The target was a phosphate acyltransferase from Eubacteriales, possibly a single domain of the protein. Its binding site consisted of a strand near the N-terminus, the neighboring helices and the loops around them.

Target sequence: MVVALNLVKKGEADAFVSAGSTGAVLVGGQLIVGRIKGIDRPPLAPAIPTAKGPALLVDCGANVDARPDHLVKFAKMGSIYMENVMGIKNPKVAIVNVGAEEEKGNALVKETFPLLKECKDINFIGSIEARDIPAGYADVIVCDAFVGNCILKMFEGVGLTLVSELKHSMLSTFKGKIGALLVKSSLKQVLKKYDASEYGGAPMIGLNGLVVKSHGSSDAKEIKNSIFQCISFVQADIPGKIRQSMITDK

The starting design was a 66-residue minibinder: DDDELLAKLDILVLKLVDKDADISDFKVKFDDDVEEDDEHVKRKARVFAPDGKQIGDLNLMFPKKN

Structure prediction before any mutation:
């Protein structure tokens, strides 16, 4: 890990992907590759599949005690990433909240909301409740890592459980088995749409090079899509765009 | 099978040599060279654009079974 991260630091490599522990990847990325000047809390930002395409969940594992100024930077970095890597023009940015009204939420959300509303370089659409994330109402979903990790894991757990229960129900009868065979192709298309491996591993945004955390039980599809993500990141020069954003936002 | 091998990946390092290539349907081709140390099996691969031009180099590390 250390040798590979040093290649990224030296500019002899453009991106690093690891299936290793999240903690090791996060610490190694910050200590060896280094943070972009002005980014003191680089987030981990996996894509969540939605009915309208991928949404970037920022932060899901790095900063459980993030501050309002950190969340503003998450929004800006997430917007840059979604537009330039995922091709979502003018990405819709939302903050996770318990309701749509700006008066709702905890101290972090209440303090952050007006700061996001004043940002001219993002398309802030207000609050999003967690139940609305799978519908695709926002492209960049901003929260601290405690909230983000809970959302990600609940989404994954519900997805796995629901698919398992449907499969069991359909295969429990002979007619159900025949019906499953008849609709298999259509169901496979829906399942592919909601398959997180279609979007690759989770990038650590805000470093001087790209560091991607892949899932420890990744399949070949997730790895191939992580390669796509890495190439797109390099072609777009995401670290350069983030550096420029931090200079102009002084 | 290359897909089965990729699923066991521990570390991947990418160097891009063509920063303007179309990557909508890229292909990865493993080189024949294989290196090994105490912890990893190391391989190289190349990334090709849909038009067949090489766009990048990969260094891949796969864990040895303990």

The binder's first strand paired with target residues Asp14 to Ala19, while its first helix and a later loop lay against the target helix spanning Ala220 to Gln235. All structures and binding effects described here were computed, and none was measured. Each candidate was compared with the parent sequence, meaning the best design up to that point.

The binder was first altered by I11V, which tightened its predicted grip. Ile11, in the pairing strand, had touched target Met1 and Phe16, whereas valine kept only Phe16. Both side chains are beta-branched and suit a strand, and the lost contact does not explain the gain. This candidate became the parent sequence.

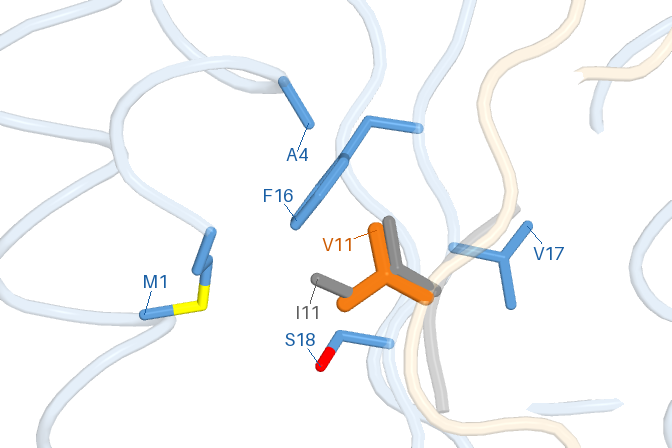
I11V beside target Met1, Ala4, Phe16, Val17 and Ser18, with the old side chain gray, the new one orange and target residues blue. Throughout, dashed lines are the polar contacts of just the one model drawn; the text counts only contacts that most of the models share.

Predicted affinity following D10E turned out much lower. Binder Asp10 had hydrogen-bonded through the backbone with target Ser18 and Ala19, but with glutamate the binder could not be placed reliably. The charge was the same, so the extra side-chain length may have been the difficulty.

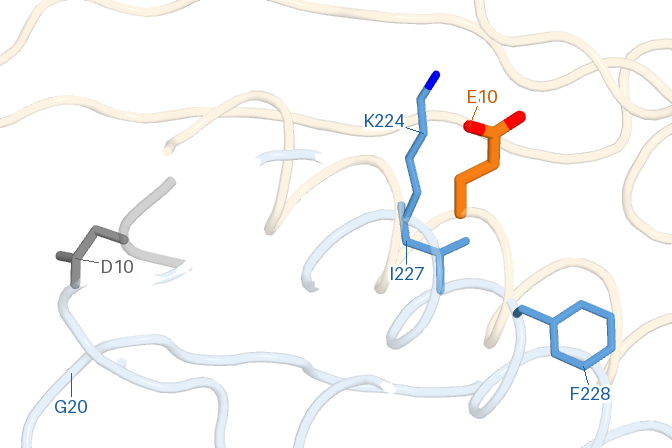
D10E laid onto the earlier design's pose, with target Gly20, Lys224, Ile227 and Phe228.

For the candidate combining D10N and I55V, the computed verdict was a severely impaired binder. Asparagine removed the charge at position 10, and valine shortened a fourth-strand residue that had only grazed target Ile231. No dependable binding arrangement emerged, and the two effects could not be separated.

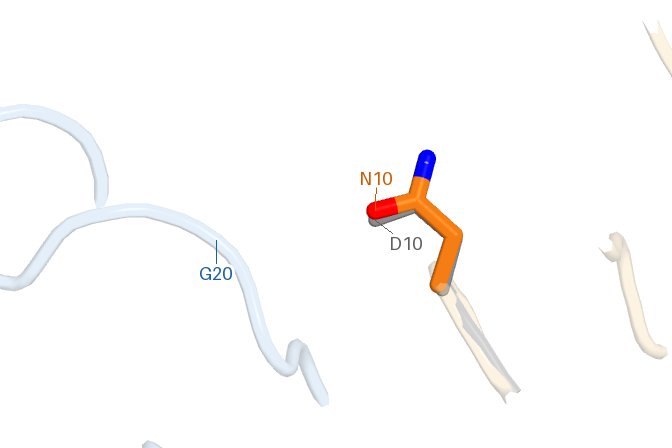
D10N shown with target Gly20.

Bearing A7G, the binder was predicted to bind more strongly. Its loop residue Ala7 had rested against target Asp219, while glycine only brushed Ser218 to Ala220. Binder Lys8 gained a backbone hydrogen bond with target Ser218, which binder Asp10 paid for by losing its bond to Ser18. Binder Leu6 also reached target Ile227, and binder Asp3 shifted its packing from Ala220 to Lys224. Glycine's flexibility probably let this segment settle more closely, and the substitution was carried forward.

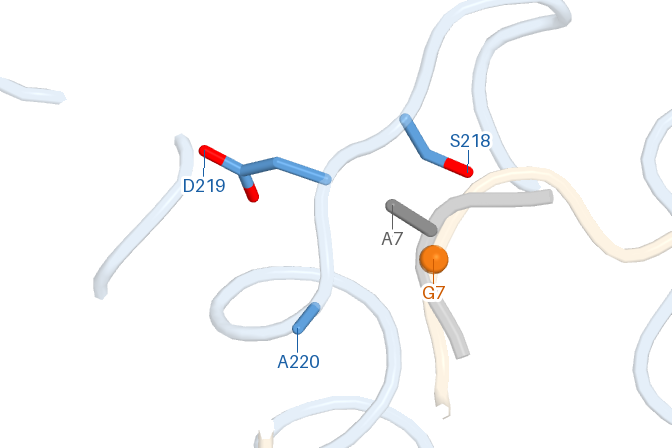
A7G beside target Ser218, Asp219 and Ala220.

Tried again on the new parent sequence, D10E had a strongly unfavorable predicted effect. Glutamate kept the backbone bond with target Ala19, but the Lys8 bond to target Ser218 vanished, as did the packing of binder Asp3 and Leu6 against Lys224 and Ile227. New contacts from binder Lys19 and Ile23 evidently did not compensate.

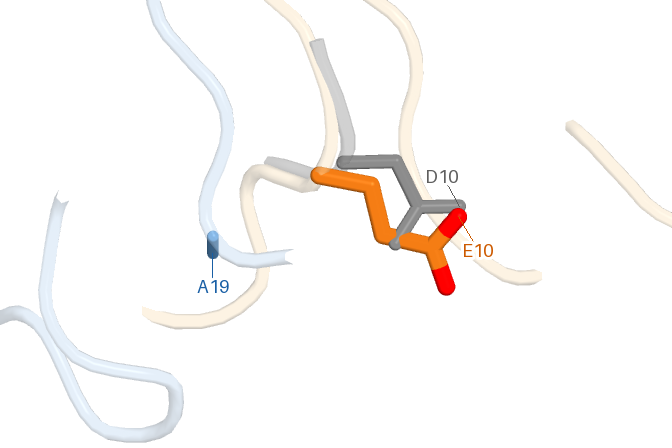
D10E next to target Ala19.

Next came L16V with P50K, a pair predicted to enhance binding. At the end of the pairing strand, valine preserved leucine's backbone bond to target Asp14 and its contacts with Ile231 and Val234. Loop position 50 had no lasting target contact before or after. Binder Lys19 gained contact with target Val234, and binder Lys27 no longer sat near the like-charged target Lys224. Either substitution could have been responsible, and both entered the parent sequence.

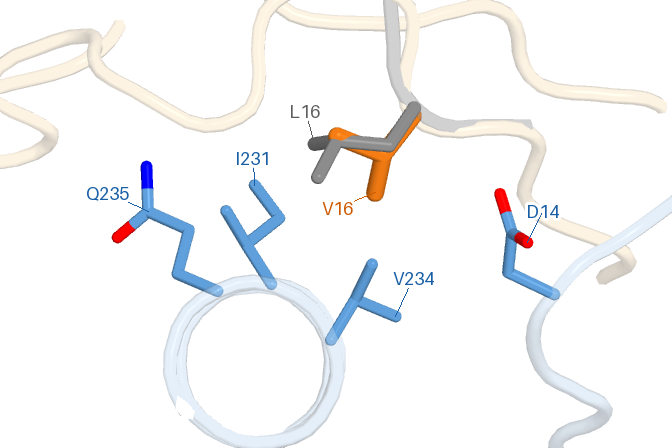
L16V among target Asp14, Ile231, Val234 and Gln235.

The substitution L12M loosened the modelled grip. Like leucine, methionine paired with the target Val17 backbone and touched Val17 and Ile227. However, binder Lys8, Leu14 and Lys19 lost links to target Ser218, Ala15 and Val234, respectively. Branched leucine may seat the strand more firmly than a flexible, unbranched chain does.

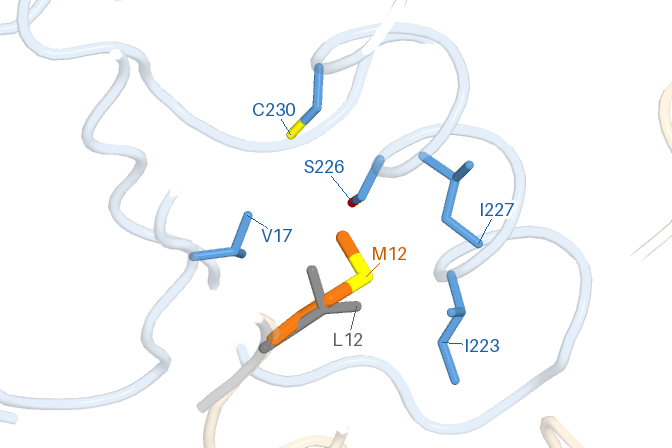
L12M among target Val17, Ile223, Ser226, Ile227 and Cys230.

After G7F and A21Q together, expected affinity was far lower. Binder Gly7 had skimmed the target around Asp219, and loop residue Ala21 had made a backbone hydrogen bond to target Gln235. With both enlarged, the complex had no trustworthy geometry. Crowding by the phenyl ring is plausible, though glutamine could also have contributed.

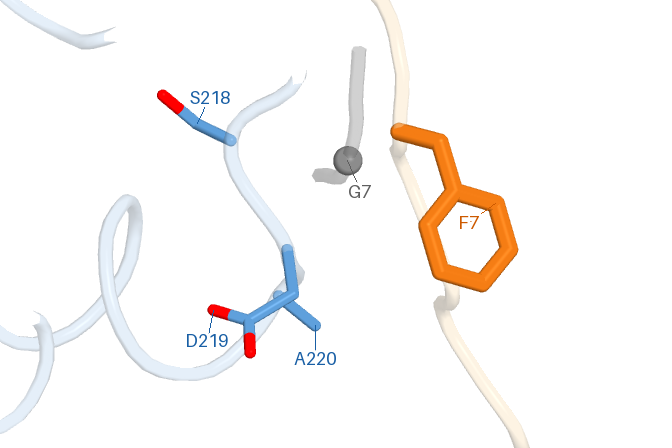
G7F beside target Ser218, Asp219 and Ala220.

The L9V candidate was predicted to be a roughly equivalent binder. Valine maintained this loop position's contact with target Ile223, and binder Leu58 picked up one with Ile227. A smaller aliphatic side chain apparently sufficed, but the parent sequence kept leucine.

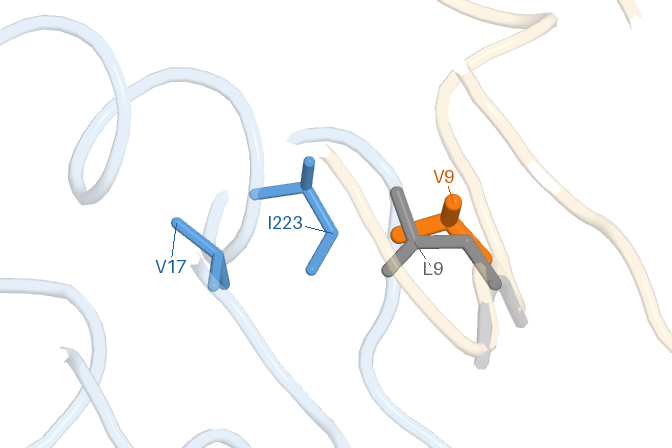
L9V with target Val17 and Ile223.

With I23P, the binder's computed binding strength was about unchanged. Ile23 had lain against target Phe228, Ile231 and Ser232, and proline's nonpolar ring retained the first two. Binder Asp18 gained a backbone bond to target Gln235, perhaps offsetting packing lost by binder Leu14, Val16 and Lys19. The substitution was not adopted.

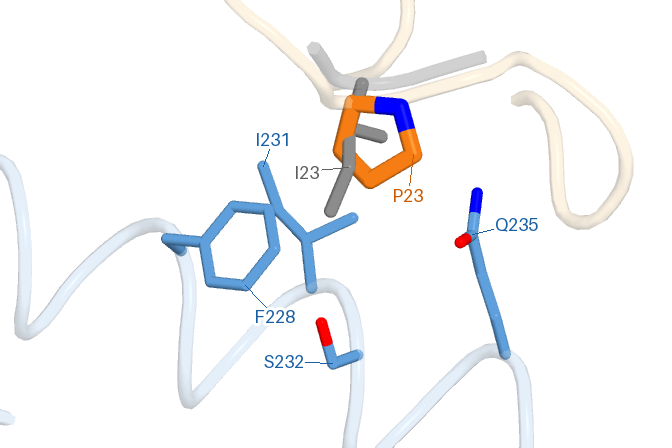
I23P against target Phe228, Ile231, Ser232 and Gln235.

Combining V11I with I23P was also approximately neutral for predicted binding. Isoleucine recovered its contact with target Met1, while proline again gave up Ser232. The resemblance to I23P alone suggests that valine's advantage at position 11 depended on the surrounding sequence. The parent sequence stayed as it was.

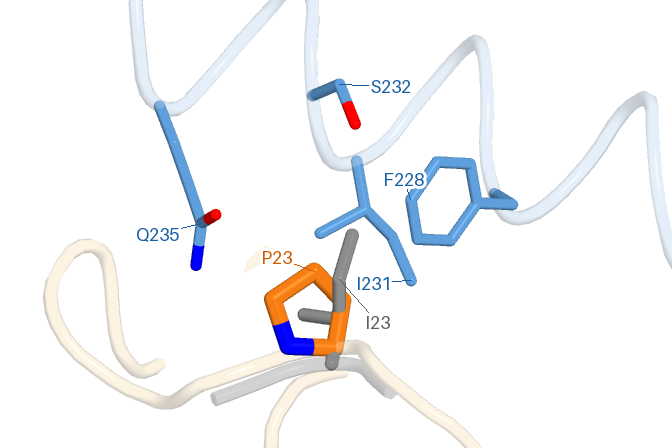
I23P in the double substitution, with target Phe228, Ile231, Ser232 and Gln235.

The pair L9W and F26E was predicted to reduce binding sharply. Binder Leu9 had touched target Ile223, and loop residue Phe26 had covered target Lys224, Ile227 and Phe228 while making a backbone bond to Lys224. The candidate yielded no credible bound structure. Tryptophan may have been too bulky, glutamate may have put charge on a hydrophobic patch, or both.

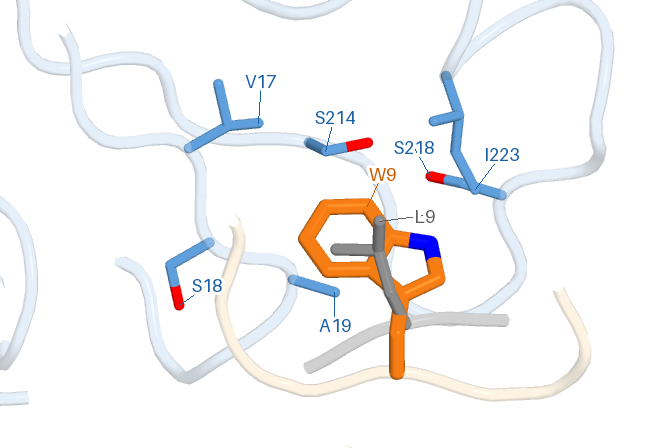
L9W amid target Val17, Ser18, Ala19, Ser214, Ser218 and Ile223.

Introducing L14F greatly weakened the predicted hold on the target. Binder Leu14 had paired with the backbone of target Asp14 and Ala15, fitting its side chain among Ala15, Cys230 and Ile231. Phenylalanine left the binder's placement uncertain, probably because a rigid ring did not fit between the target's strand and helix.

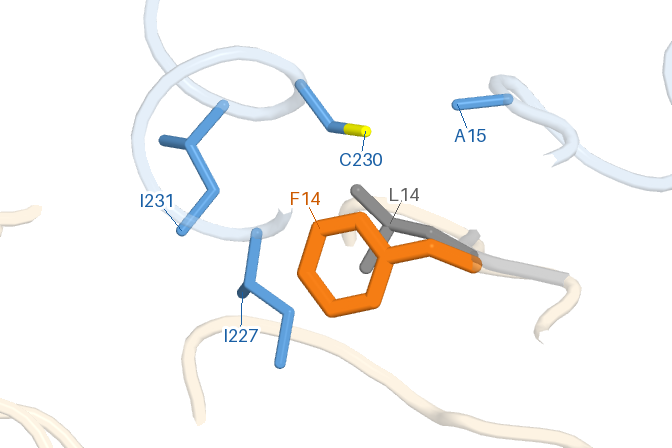
L14F among target Ala15, Ile227, Cys230 and Ile231.

Modelled affinity following G7H came out lower. Histidine lost glycine's light contact with target Ser218 to Ala220 and only skimmed Ile223. The Lys8 bond to target Ser218 disappeared, along with the contacts of binder Leu6 with Ile227 and binder Lys19 with Val234. This fitted the idea that a side chain here hinders the loop's close approach.

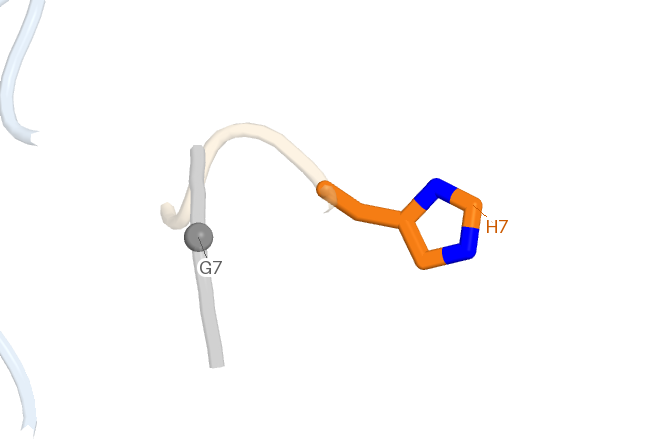
G7H with the old binder laid onto the new pose, where no target residue is close enough to be drawn.

For D10P, the prediction was an impaired binder. Proline, which has no backbone amide hydrogen, lost the bond with target Ala19 and merely grazed Val17. Binder Leu9 gained contact with target Ser218, but Lys8 lost its bond there, and binder Asp3 and Leu6 lost packing against Lys224. Since glutamate had kept the Ala19 bond and still fared badly, backbone pairing alone cannot explain the preference for aspartate.

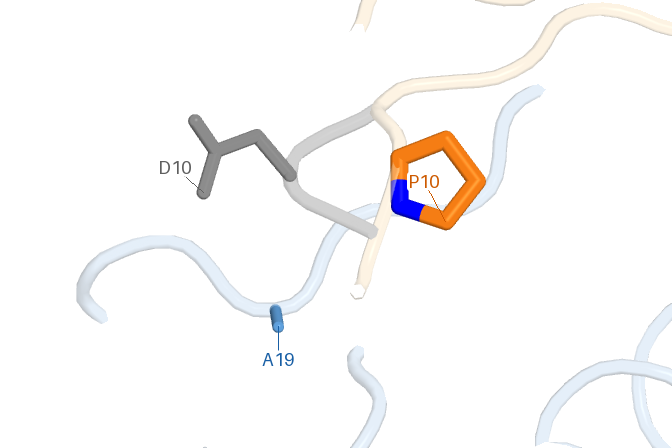
D10P next to target Ala19.

Carrying G7P, the binder was expected to bind far less strongly. Of glycine's faint contacts, only the one with target Ser218 remained. Binder Asp3 lost its packing and salt bridge with target Lys224, and binder Leu6 lost Ile223. Proline restricts the backbone, so this too suggested that the loop needed glycine's small size and freedom.

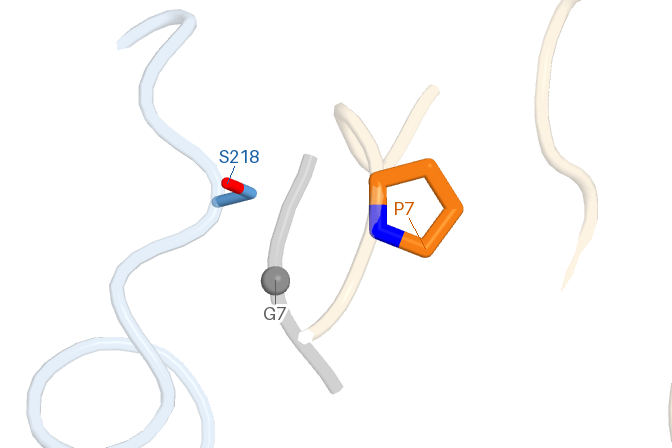
G7P beside target Ser218, with the old binder laid onto the new pose.

The computed effect of L6I was highly unfavorable. In the binder's first helix, Leu6 had nestled against target Ala220, Ile223, Lys224 and Ile227, yet isoleucine held no consistent contact. The Asp3 salt bridge to target Lys224 and the Lys8 bond to Ser218 also went. The two side chains are isomers, so branching next to the backbone probably spoiled the fit or the helix.

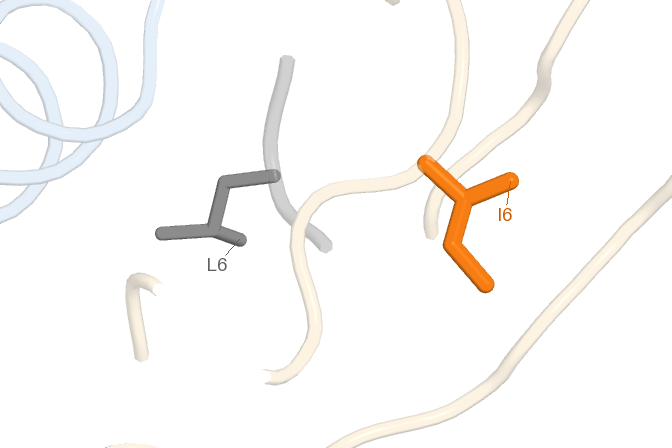
L6I with the old binder laid onto the new pose and no target residue near enough to be drawn.

The K19Y substitution was predicted to reduce binding. Tyrosine kept this loop position's contact with target Val234 but not its backbone bond to Gln235, a partner that binder Asp18 took up instead. Farther away, binder Asp3 and Leu6 lost packing against target Lys224, and Lys8 lost its bond to Ser218. The local contacts do not explain those distant losses.

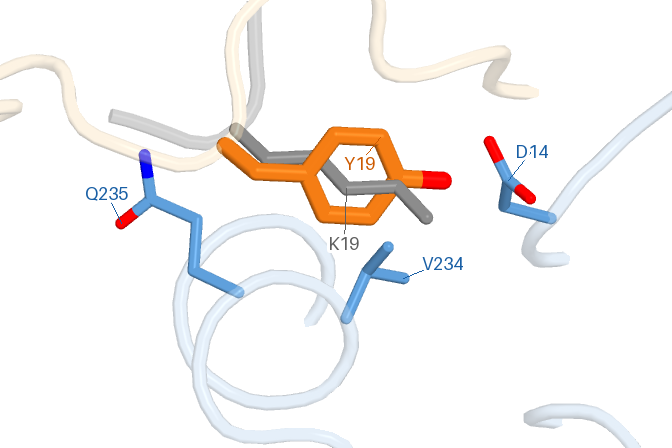
K19Y with target Asp14, Val234 and Gln235.

The best design overall carried A7G, I11V, L16V and P50K. It had a confidently modelled interface and was predicted to bind far better than the starting design.

Final sequence: DDDELLGKLDVLVLKVVDKDADISDFKVKFDDDVEEDDEHVKRKARVFAKDGKQIGDLNLMFPKKN

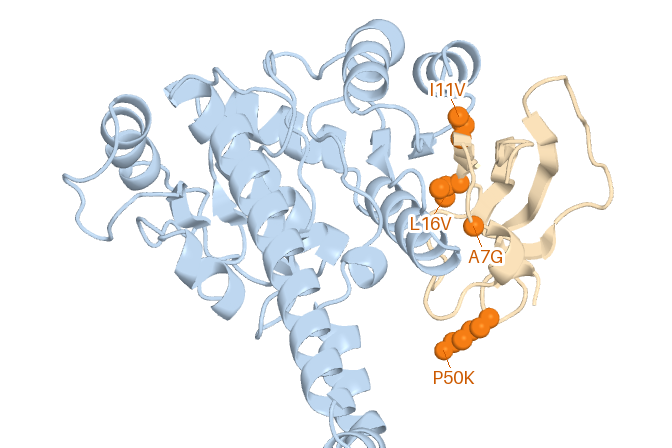
The whole final complex, with the target pale blue, the binder pale orange and side chains that differ from the start as orange spheres.

For this target, the predictions favored a binder strand whose positions 10, 12, 14 and 16 hydrogen-bonded along target Asp14 to Ala19, with binder Lys15 forming a salt bridge to Asp14. They preferred aspartate at 10 and leucine at 12 and 14, with valine serving well at 11 and 16. Just before the strand, they favored leucine at 6 against the target helix and glycine at 7, accompanied by the Lys8 backbone bond to target Ser218 and the Asp3 salt bridge to target Lys224. Position 9 accepted leucine or valine, and position 23 isoleucine or proline. Binder Phe26 covered the hydrophobic patch at target Ile227 and Phe228, although it was never replaced alone, and lysine did better than tyrosine at 19.

The predictions argued against larger or rigid residues at 7, glutamate or proline at 10, methionine at 12, an aromatic ring at 14 and isoleucine at 6. Even substitutions that preserved charge or hydrophobicity could be costly, suggesting that side-chain shape mattered at this site as much as chemical class.